Side-chain replacements in a minibinder against an HI0074 family protein

The target was a nucleotidyltransferase substrate binding protein of the HI0074 family, from Pseudomonadota.

Target sequence: MTDHNPLATALWEAGRHLATLESALQDWHAAPPANLLELETDPETLRILDQLLFRFSKLQDALGSRLVPATLAALSEPFEDWPMIDRLNRLEKLGFIDVDNWLGWREIRNRLAHEYPEQPETRFAAIESAIAAAADLAAAYRAWRAKLKPSPCSDKSSDE

The starting design was a helical minibinder of 80 residues: MFKSFIKKKRKKLKSRKDRVIFYILAFAFRRRGPGSMLILYAVLEALLKGNSKGFKEYLKKNAKENKDFKIAYIIFKAFI

Backbone model:
């Protein structure tokens, strides 16, 4: 209890999702399908996509439920009674995130989960949006993590 | 490059809803070529002028013949 470090735990959890997400992104880009037909007739690429979308979602969840509050707590912000949008706006002012991007990632995830576009080209465009958003999310987390550790050469670090 | 350009153009929009719409469309059109970029610019102009409803109807009219218009219309319909 006295040794608990919520920020280190949040960064570790997000890092696990990031590693798997980036592996899936690499696999996808090694042989990306040109259209929905190529994708839907290639079981291996469908499995890569499923992993990618799953980790896109899990990384967003880990950031929202763990890293957002842990970052604000580490900076001594009185966030506990703030609605989520106010937490995000504060983190934006502090330079950790872009709230428009955050909401865009959330919307792309929601559209893939709740919409069944009848046109193949529209569905494939939604998938391509999710791939691009996942890469954008990964880069944003890396920048967030880097901002929390401005000096990796410090010898006082105990929770690396 | 594409990401930096889109981020700069999106910040001209005052409404957060409009910025999110534009963000999603920018990624959807990322690899579709110059014609899709013209549509993206037309979306930006419509959002900046506050003519979202009129432009939505324009997208709807053209959606049957052009898949990029269809994609833009579907996204606009979700928000407008």
């Amino acid at each position: 209890m006295t040794d608990h470090n919520p920020l280190a735990t949040a960064l570790w959890e997000a890092g696990r999702h990031l590693a798997t997400l980036e592996s899936a992104l690499q696999d996808w880009h090694a042989a990306p399908p040109a259209n929905l037909l190529e994708l839907e007739t290639d079981p291996e690429t469908l499995r890569i996509l499923d992993q990618l979308l799953f980790r896109f979602s899990k990384l967003q969840d880990a950031l929202g439920s763990r890293l957002v509050p842990a970052t604000l707590a580490a900076l001594s912000e009185p966030f506990e009674d703030w609605p989520m949008i106010d937490r995000l706006n504060r983190l934006e002012k502090l330079g950790f995130i872009d709230v428009d991007n955050w909401l865009g990632w959330r919307e792309i995830r929601n559209r893939l989960a709740h919409e069944y576009p009848e046109q193949p080209e529209t569905r494939f465009a939604a998938i391509e949006s999710a791939i691009a958003a996942a890469a954008d999310l990964a880069a944003a987390y890396r920048a967030w993590r880097a901002k929390l550790k401005p000096s990796p050469c410090s010898d006082k670090s105990s929770d690396e | 490059m594409f990401k930096s350009f889109i981020k700069k153009k999106r910040k001209k929009l005052k409404s957060r809803k409009d910025r999110v719409i534009f963000y999603i469309l920018a990624f959807a059109f990322r690899r579709r070529g110059p014609g899709s970029m013209l549509i993206l610019y037309a979306v930006l102009e419509a959002l900046l002028k506050g003519n979202s409803k009129g432009f939505k109807e324009y997208l709807k009219k053209n959606a049957k013949e052009n898949k990029d218009f269809k994609i833009a219309y579907i996204i606009f319909k979700a928000f407008i």

The site lay mostly on helices, where the target's acidic Asp98, Asp100, Glu128 and Asp136 accompanied the nonpolar Leu103, Ile108, Ala125 and Ala132. No binder was made or assayed, so all structures and binding effects are computed. Each mutant was built from the best design so far, called the reference, and compared with it. Replacements were always in the binder.

1. The first mutant had threonine in place of Ala42, glutamine in place of Glu45 and arginine in place of Lys70. Only Lys70 had made steady contact, resting against the target's Gln119. For this variant, the interface was predicted to bind worse, and it was discarded. It could not be placed reliably on the target, so the cause remained unclear.

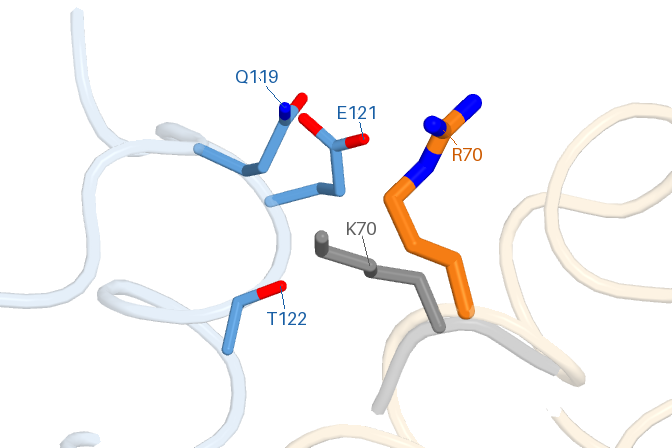
Arginine in place of Lys70, overlaid on the earlier pose near Gln119, Glu121 and Thr122, with the old side chain gray, the new one orange and target residues blue. Each close-up shows one of several predicted models, with close polar atoms joined by dashes; some don't hold up in repeat predictions, and the text doesn't count them.

2. Asparagine went in place of Lys3, which had formed a salt bridge from helix 1 to the target's Asp136. The sequence containing it was predicted to bind more loosely and was set aside. Its pose was uncertain. A short, neutral amide cannot keep that ion pair, which may have contributed.

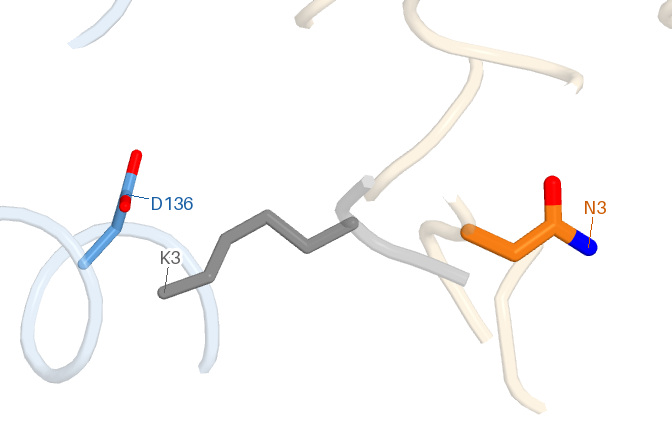
Asparagine in place of Lys3, overlaid on the earlier pose beside the target's Asp136.

3. This mutant had arginine in place of Lys11, methionine in place of Arg19, asparagine in place of Ala28 and histidine in place of Arg32. Lys11 had no steady partner, Ala28 grazed the target's Ser129, and the two arginines paired with its Asp100 and Glu128, respectively. With these replacements, the modelled complex seemed more loosely bound, and the reference stood. No dependable pose emerged. Losing two charge pairs was a plausible cause, though no single replacement could be blamed.

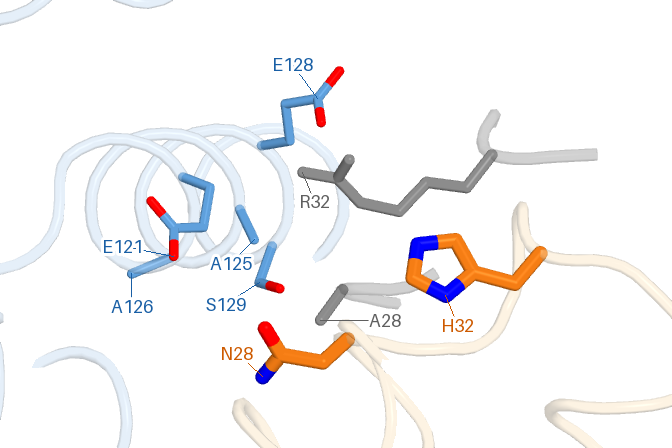
Asparagine in place of Ala28 and histidine in place of Arg32, near the target's Ala125, Glu128 and Ser129.

4. Tyrosine went in place of Ile74, which lay on helix 5 against the target's Thr122. On introducing it, we saw tighter predicted binding, and the mutant became the reference. The ring also rested on Thr122, so the contacts offered no clear explanation.

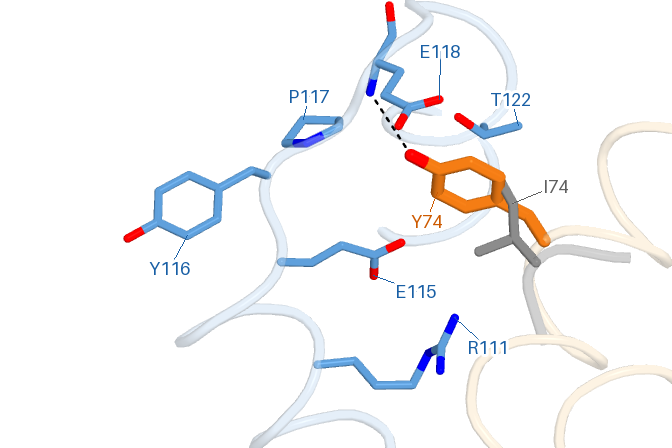
Tyrosine in place of Ile74, with the target's Tyr116, Pro117 and Thr122.

5. Isoleucine went in place of Val20, which sat on helix 2 against the target's Leu103. This variant lost predicted affinity and was dropped. Ile20 still met Leu103, but hydrogen bonds from the binder's Arg16 to Asn89 and Lys70 to Gln119 disappeared. The extra carbon may have shifted how the binder sat.

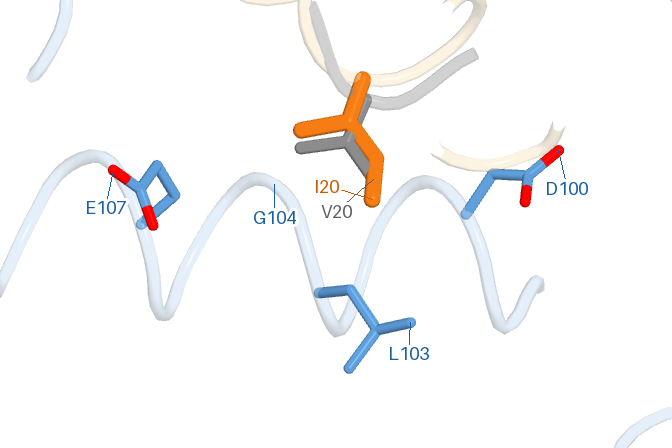
Isoleucine in place of Val20, near the target's Asp100, Leu103 and Gly104.

6. Next came isoleucine in place of Phe27, alanine in place of Gly35, lysine in place of Leu48 and methionine in place of Lys56. Only Phe27 had a steady hold, spanning the target's Ser129, Ala132, Ala133 and Asp136. For this variant, the interface was computed to bind better, and all four were carried forward. Ile27 covered just the two alanines, a natural match for an aliphatic group. The binder's Arg10 gained a salt bridge to Asp100, while its Ala28 lost a backbone hydrogen bond to Ser129. The other replacements stayed off the target but might have helped the fold, so the credit could not be divided.

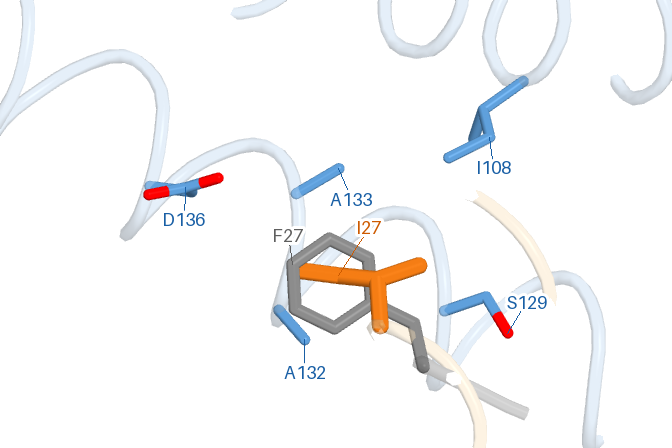
Isoleucine in place of Phe27, near the target's Ser129, Ala132, Ala133 and Asp136.

7. Asparagine went in place of Tyr74, which now leaned on the target's Gln119. The resulting sequence was predicted to bind about as tightly, and tyrosine stayed. Asn74 hydrogen-bonded to Gln119 and Thr122, and the binder's Lys11 picked up a salt bridge to Asp98. Polar contacts apparently could stand in for the ring.

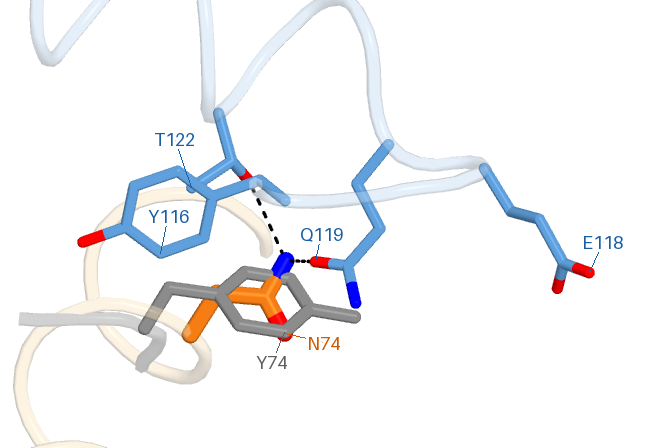
Asparagine in place of Tyr74, beside the target's Gln119 and Thr122.

8. This mutant had histidine in place of Lys7, histidine in place of Arg19 and valine in place of Ile24. On the target, Lys7 had brushed Asp98, Arg19 had paired with Asp100, and Ile24 had covered Gly104, Glu107 and Ile108. With these replacements, the modelled complex seemed far more loosely bound, and none was kept. His7 still skimmed Asp98, His19 made a hydrogen bond instead of the salt bridge, and Val24 fell short of Gly104. The binder's Arg10 also let go of Asp100. Weaker charge pairing and thinner packing probably added up.

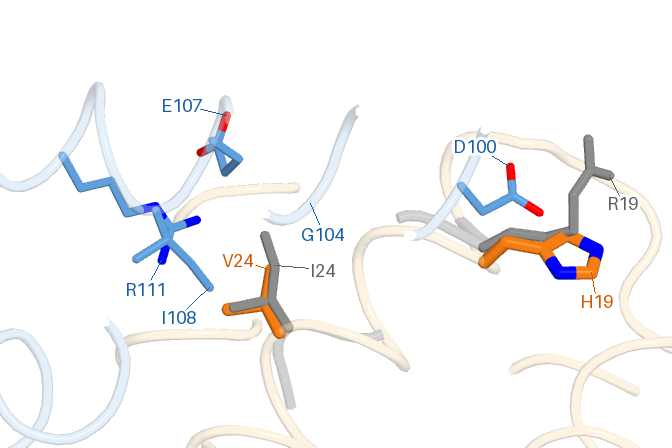
Valine in place of Ile24 and histidine in place of Arg19, near the target's Asp100, Gly104 and Ile108.

9. Helix 5 received arginine in place of Lys70, valine in place of Ile71 and threonine in place of Tyr74. Lys70 had hydrogen-bonded to the target's Gln119, Tyr74 had rested against it, and Ile71 had touched Ala125. On introducing all three, we saw essentially steady predicted binding, and the reference remained. Arg70 paired with Glu121, Val71 kept Ala125, and Thr74 met Thr122. This stretch seemed to allow several comparable arrangements.

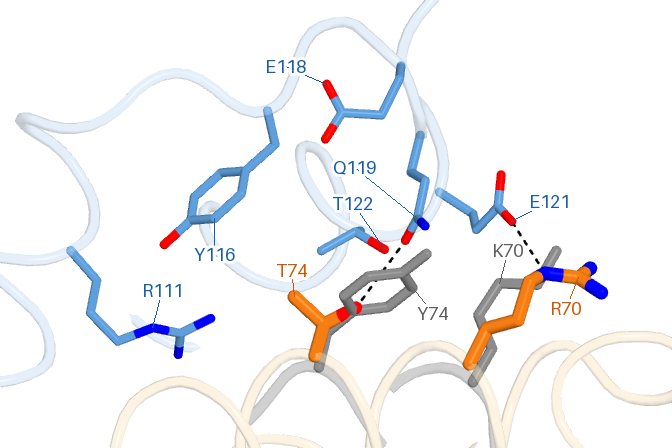
Threonine in place of Tyr74 and arginine in place of Lys70, near the target's Gln119, Glu121 and Thr122.

10. Helix 2 received phenylalanine in place of Arg19, isoleucine in place of Tyr23 and glutamate in place of Arg30. Arg19 had paired with the target's Asp100, and Arg30 had skimmed Ala132 and Asp136. Tyr23 had lain across Asn101, Gly104 and Trp105, hydrogen-bonding to Trp105 and Asp136. This variant suffered a large loss of predicted affinity and was discarded. No reliable pose was found, but removing polar partners while adding negative charge near an acidic surface was a likely cause.

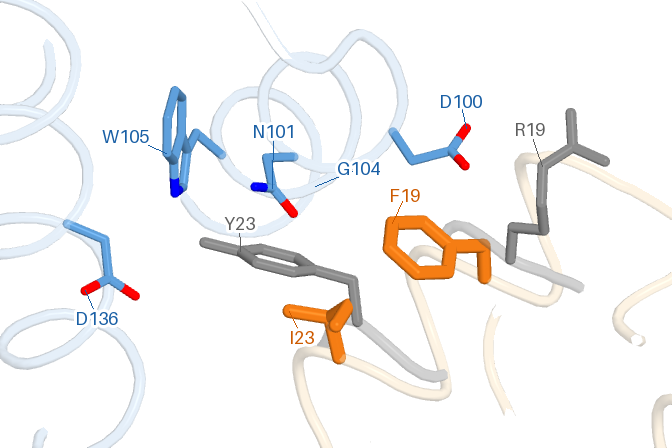
Isoleucine in place of Tyr23 and phenylalanine in place of Arg19, near the target's Asp100, Trp105 and Asp136.

11. Histidine went in place of Arg10, which had paired with the target's Asp98 and Asp100 and hydrogen-bonded to Asn101. For this variant, the interface was predicted to bind about the same, and arginine was retained. His10 only grazed Asp100 and Asn101, and the binder's Lys3 lost Asp136. These helix 1 salt bridges therefore looked dispensable, perhaps because water competed for them.

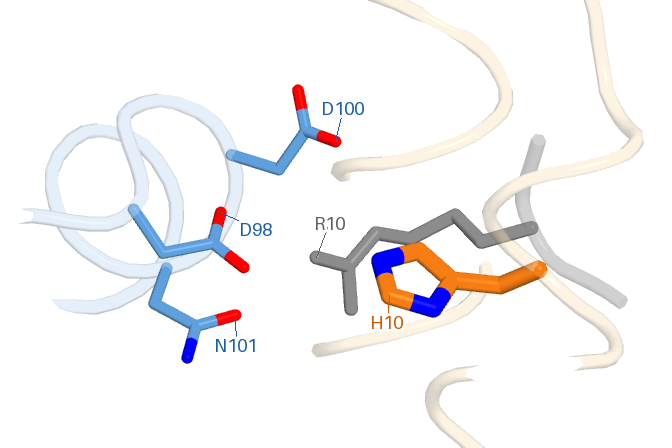
Histidine in place of Arg10, near the target's Asp98, Asp100 and Asn101.

12. This mutant had asparagine in place of Tyr23, tyrosine in place of Ala28 and tyrosine in place of Arg32. Tyr23 had bonded to the target's Trp105 and Asp136, Ala28 had brushed Ser129, and Arg32 had paired with Glu128. The sequence was computed to bind with little change in tightness and was not adopted. Asn23 hydrogen-bonded to Asn101 and the Asp100 backbone, while Tyr28 spread over Ala125, Ala126 and Ser129. Tyr32 found no steady partner and Ile27 left Ala132, but the binder's Arg31 took over Glu128. Gains and losses presumably balanced.

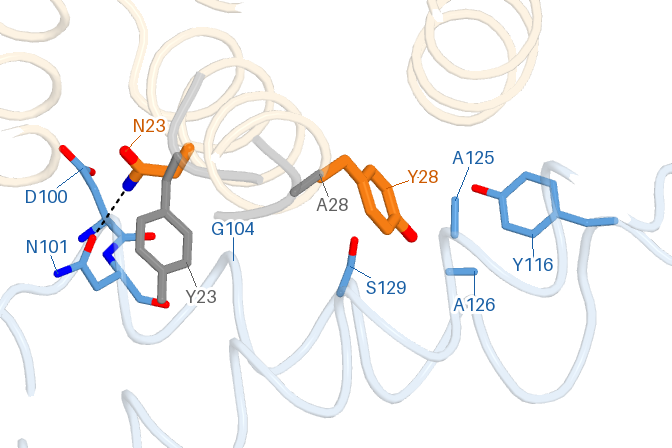
Asparagine in place of Tyr23 and tyrosine in place of Ala28, near the target's Asp100, Asn101, Ala125 and Ser129.

13. Isoleucine went in place of Ala78, which scarcely reached the target's Arg111 from helix 5. With it, the modelled complex seemed more tightly bound, and the mutant became the reference. Ile78 settled against Arg111, and the binder's Tyr74 gained contact with Pro117. The larger side chain probably filled space along the arginine's aliphatic stem.

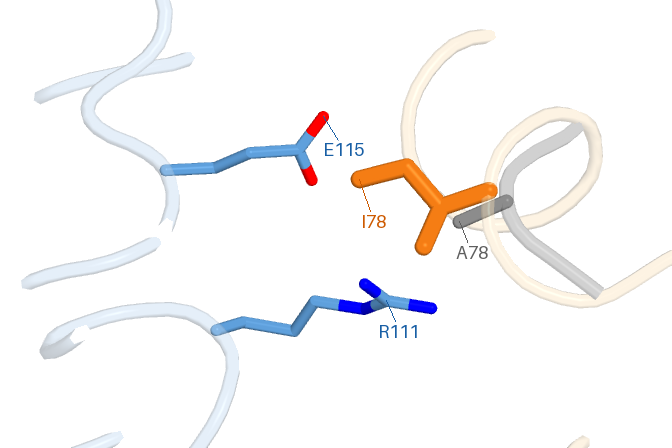
Isoleucine in place of Ala78, near the target's Arg111 and Glu115.

14. Isoleucine again went in place of Val20, now touching the target's Asp100 and Leu103. On introducing it, we saw looser predicted binding, so valine stayed. Ile20 kept only Leu103, while the binder's Ile27 traded Ser129 for Ala133 and Tyr74 lost Pro117. The same result in two backgrounds suggested little spare room here.

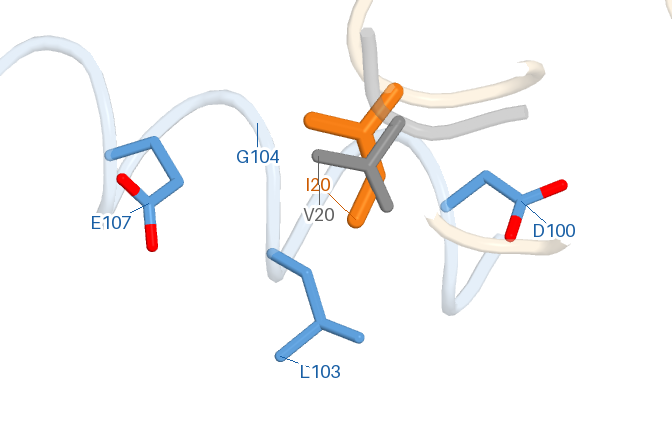
Isoleucine in place of Val20, with the target's Asp100, Leu103 and Glu107.

15. This mutant had valine in place of Ala28, arginine in place of Ile71 and leucine in place of Phe76. Ala28 had grazed the target's Ser129, Ile71 had rested on Ala125, and Phe76 had no steady partner. The variant gained predicted affinity and became the reference. Val28 pressed against Ser129, Arg71 formed a salt bridge with Glu128, and Leu76 stayed clear. Nearby contacts shifted, with the binder's Tyr23 gaining packing on Asp136 and Arg16 losing its bond to Asn89. The added charge pair and closer fit were both plausible contributors, but neither was tested alone.

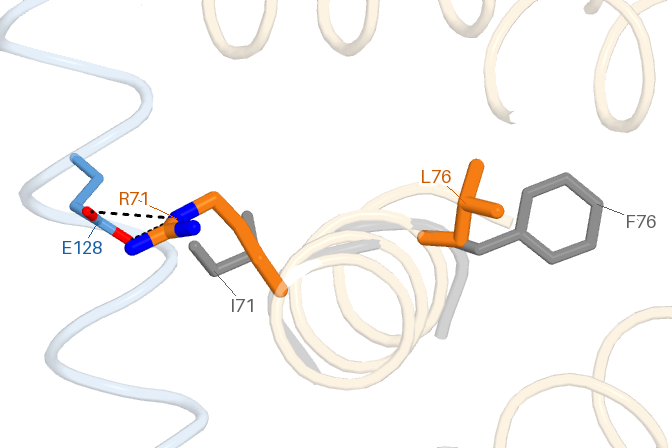
Arginine in place of Ile71 and leucine in place of Phe76, with the target's Glu128 and the old binder overlaid on the new pose.

16. This mutant had phenylalanine in place of Tyr23, arginine in place of Lys70 and valine in place of Phe79. Tyr23 had hydrogen-bonded to the target's Trp105 and Asp136, Lys70 had brushed Glu121, and Phe79 had covered Glu107, Ile108, Arg111 and Ser129. For this variant, the interface was predicted to bind worse, and the reference stood. Phe23 kept the packing but, lacking a hydroxyl, neither hydrogen bond. Arg70 had no steady partner, and Val79 merely skimmed Arg111. The binder's Lys3 and Lys7 lost their salt bridges, and Ile78 left Arg111. The missing hydroxyl and the smaller residue 79 could each have mattered.

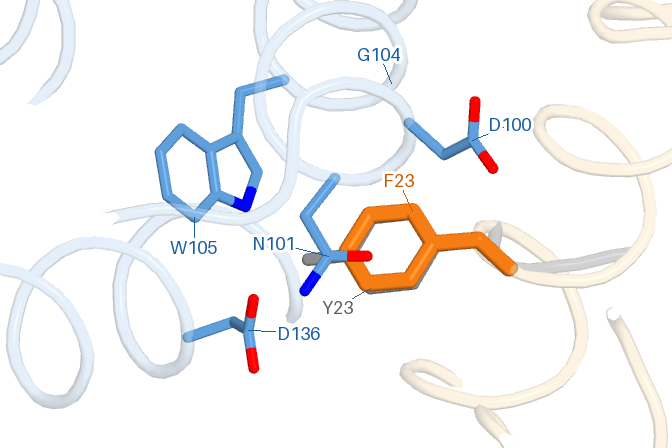
Phenylalanine in place of Tyr23, near the target's Asn101, Trp105 and Asp136.

The best design overall was mutant 15, predicted to bind far better than the start, with a confidently modelled interface. It carried Ile27, Val28, Ala35, Lys48, Met56, Arg71, Tyr74, Leu76 and Ile78.

Final sequence: MFKSFIKKKRKKLKSRKDRVIFYILAIVFRRRGPASMLILYAVLEALKKGNSKGFMEYLKKNAKENKDFKRAYYILKIFI

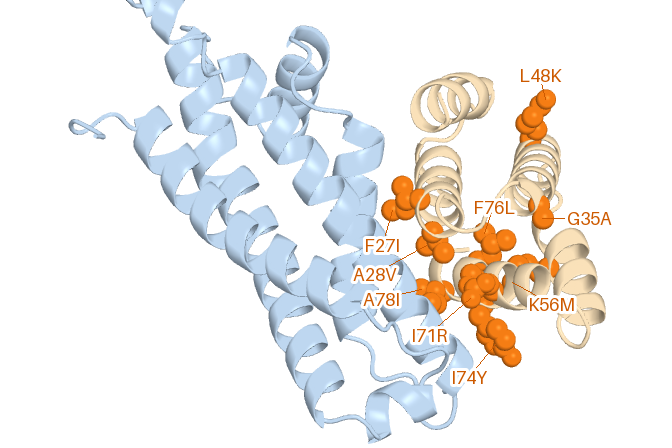
The final complex, with the target pale blue, the binder pale orange and side chains that differ from the start as orange spheres.

The predictions favored a binder that laid helices 2 and 5 on the target's nonpolar patches and met its acidic residues with positive charge. On helix 2, that meant arginine at 19 facing Asp100, valine at 20 on Leu103, isoleucine at 24 on Gly104 and Ile108, and aliphatic residues at 27 and 28 over Ala132, Ala133 and Ser129. Position 23 appeared to want a hydrogen-bonding side chain, with tyrosine reaching Trp105 and Asp136. On helix 5, the favored design had arginine at 71 facing Glu128 and bulky hydrophobic residues at 78 and 79 around Arg111. Positions 10 and 74 were more forgiving. The clearest things to avoid were isoleucine at 20 and asparagine at 3. Removing Arg19, shrinking Ile24 or Phe79, making position 23 purely nonpolar and putting an acid at 30 also looked unfavorable, though each was seen only alongside other replacements.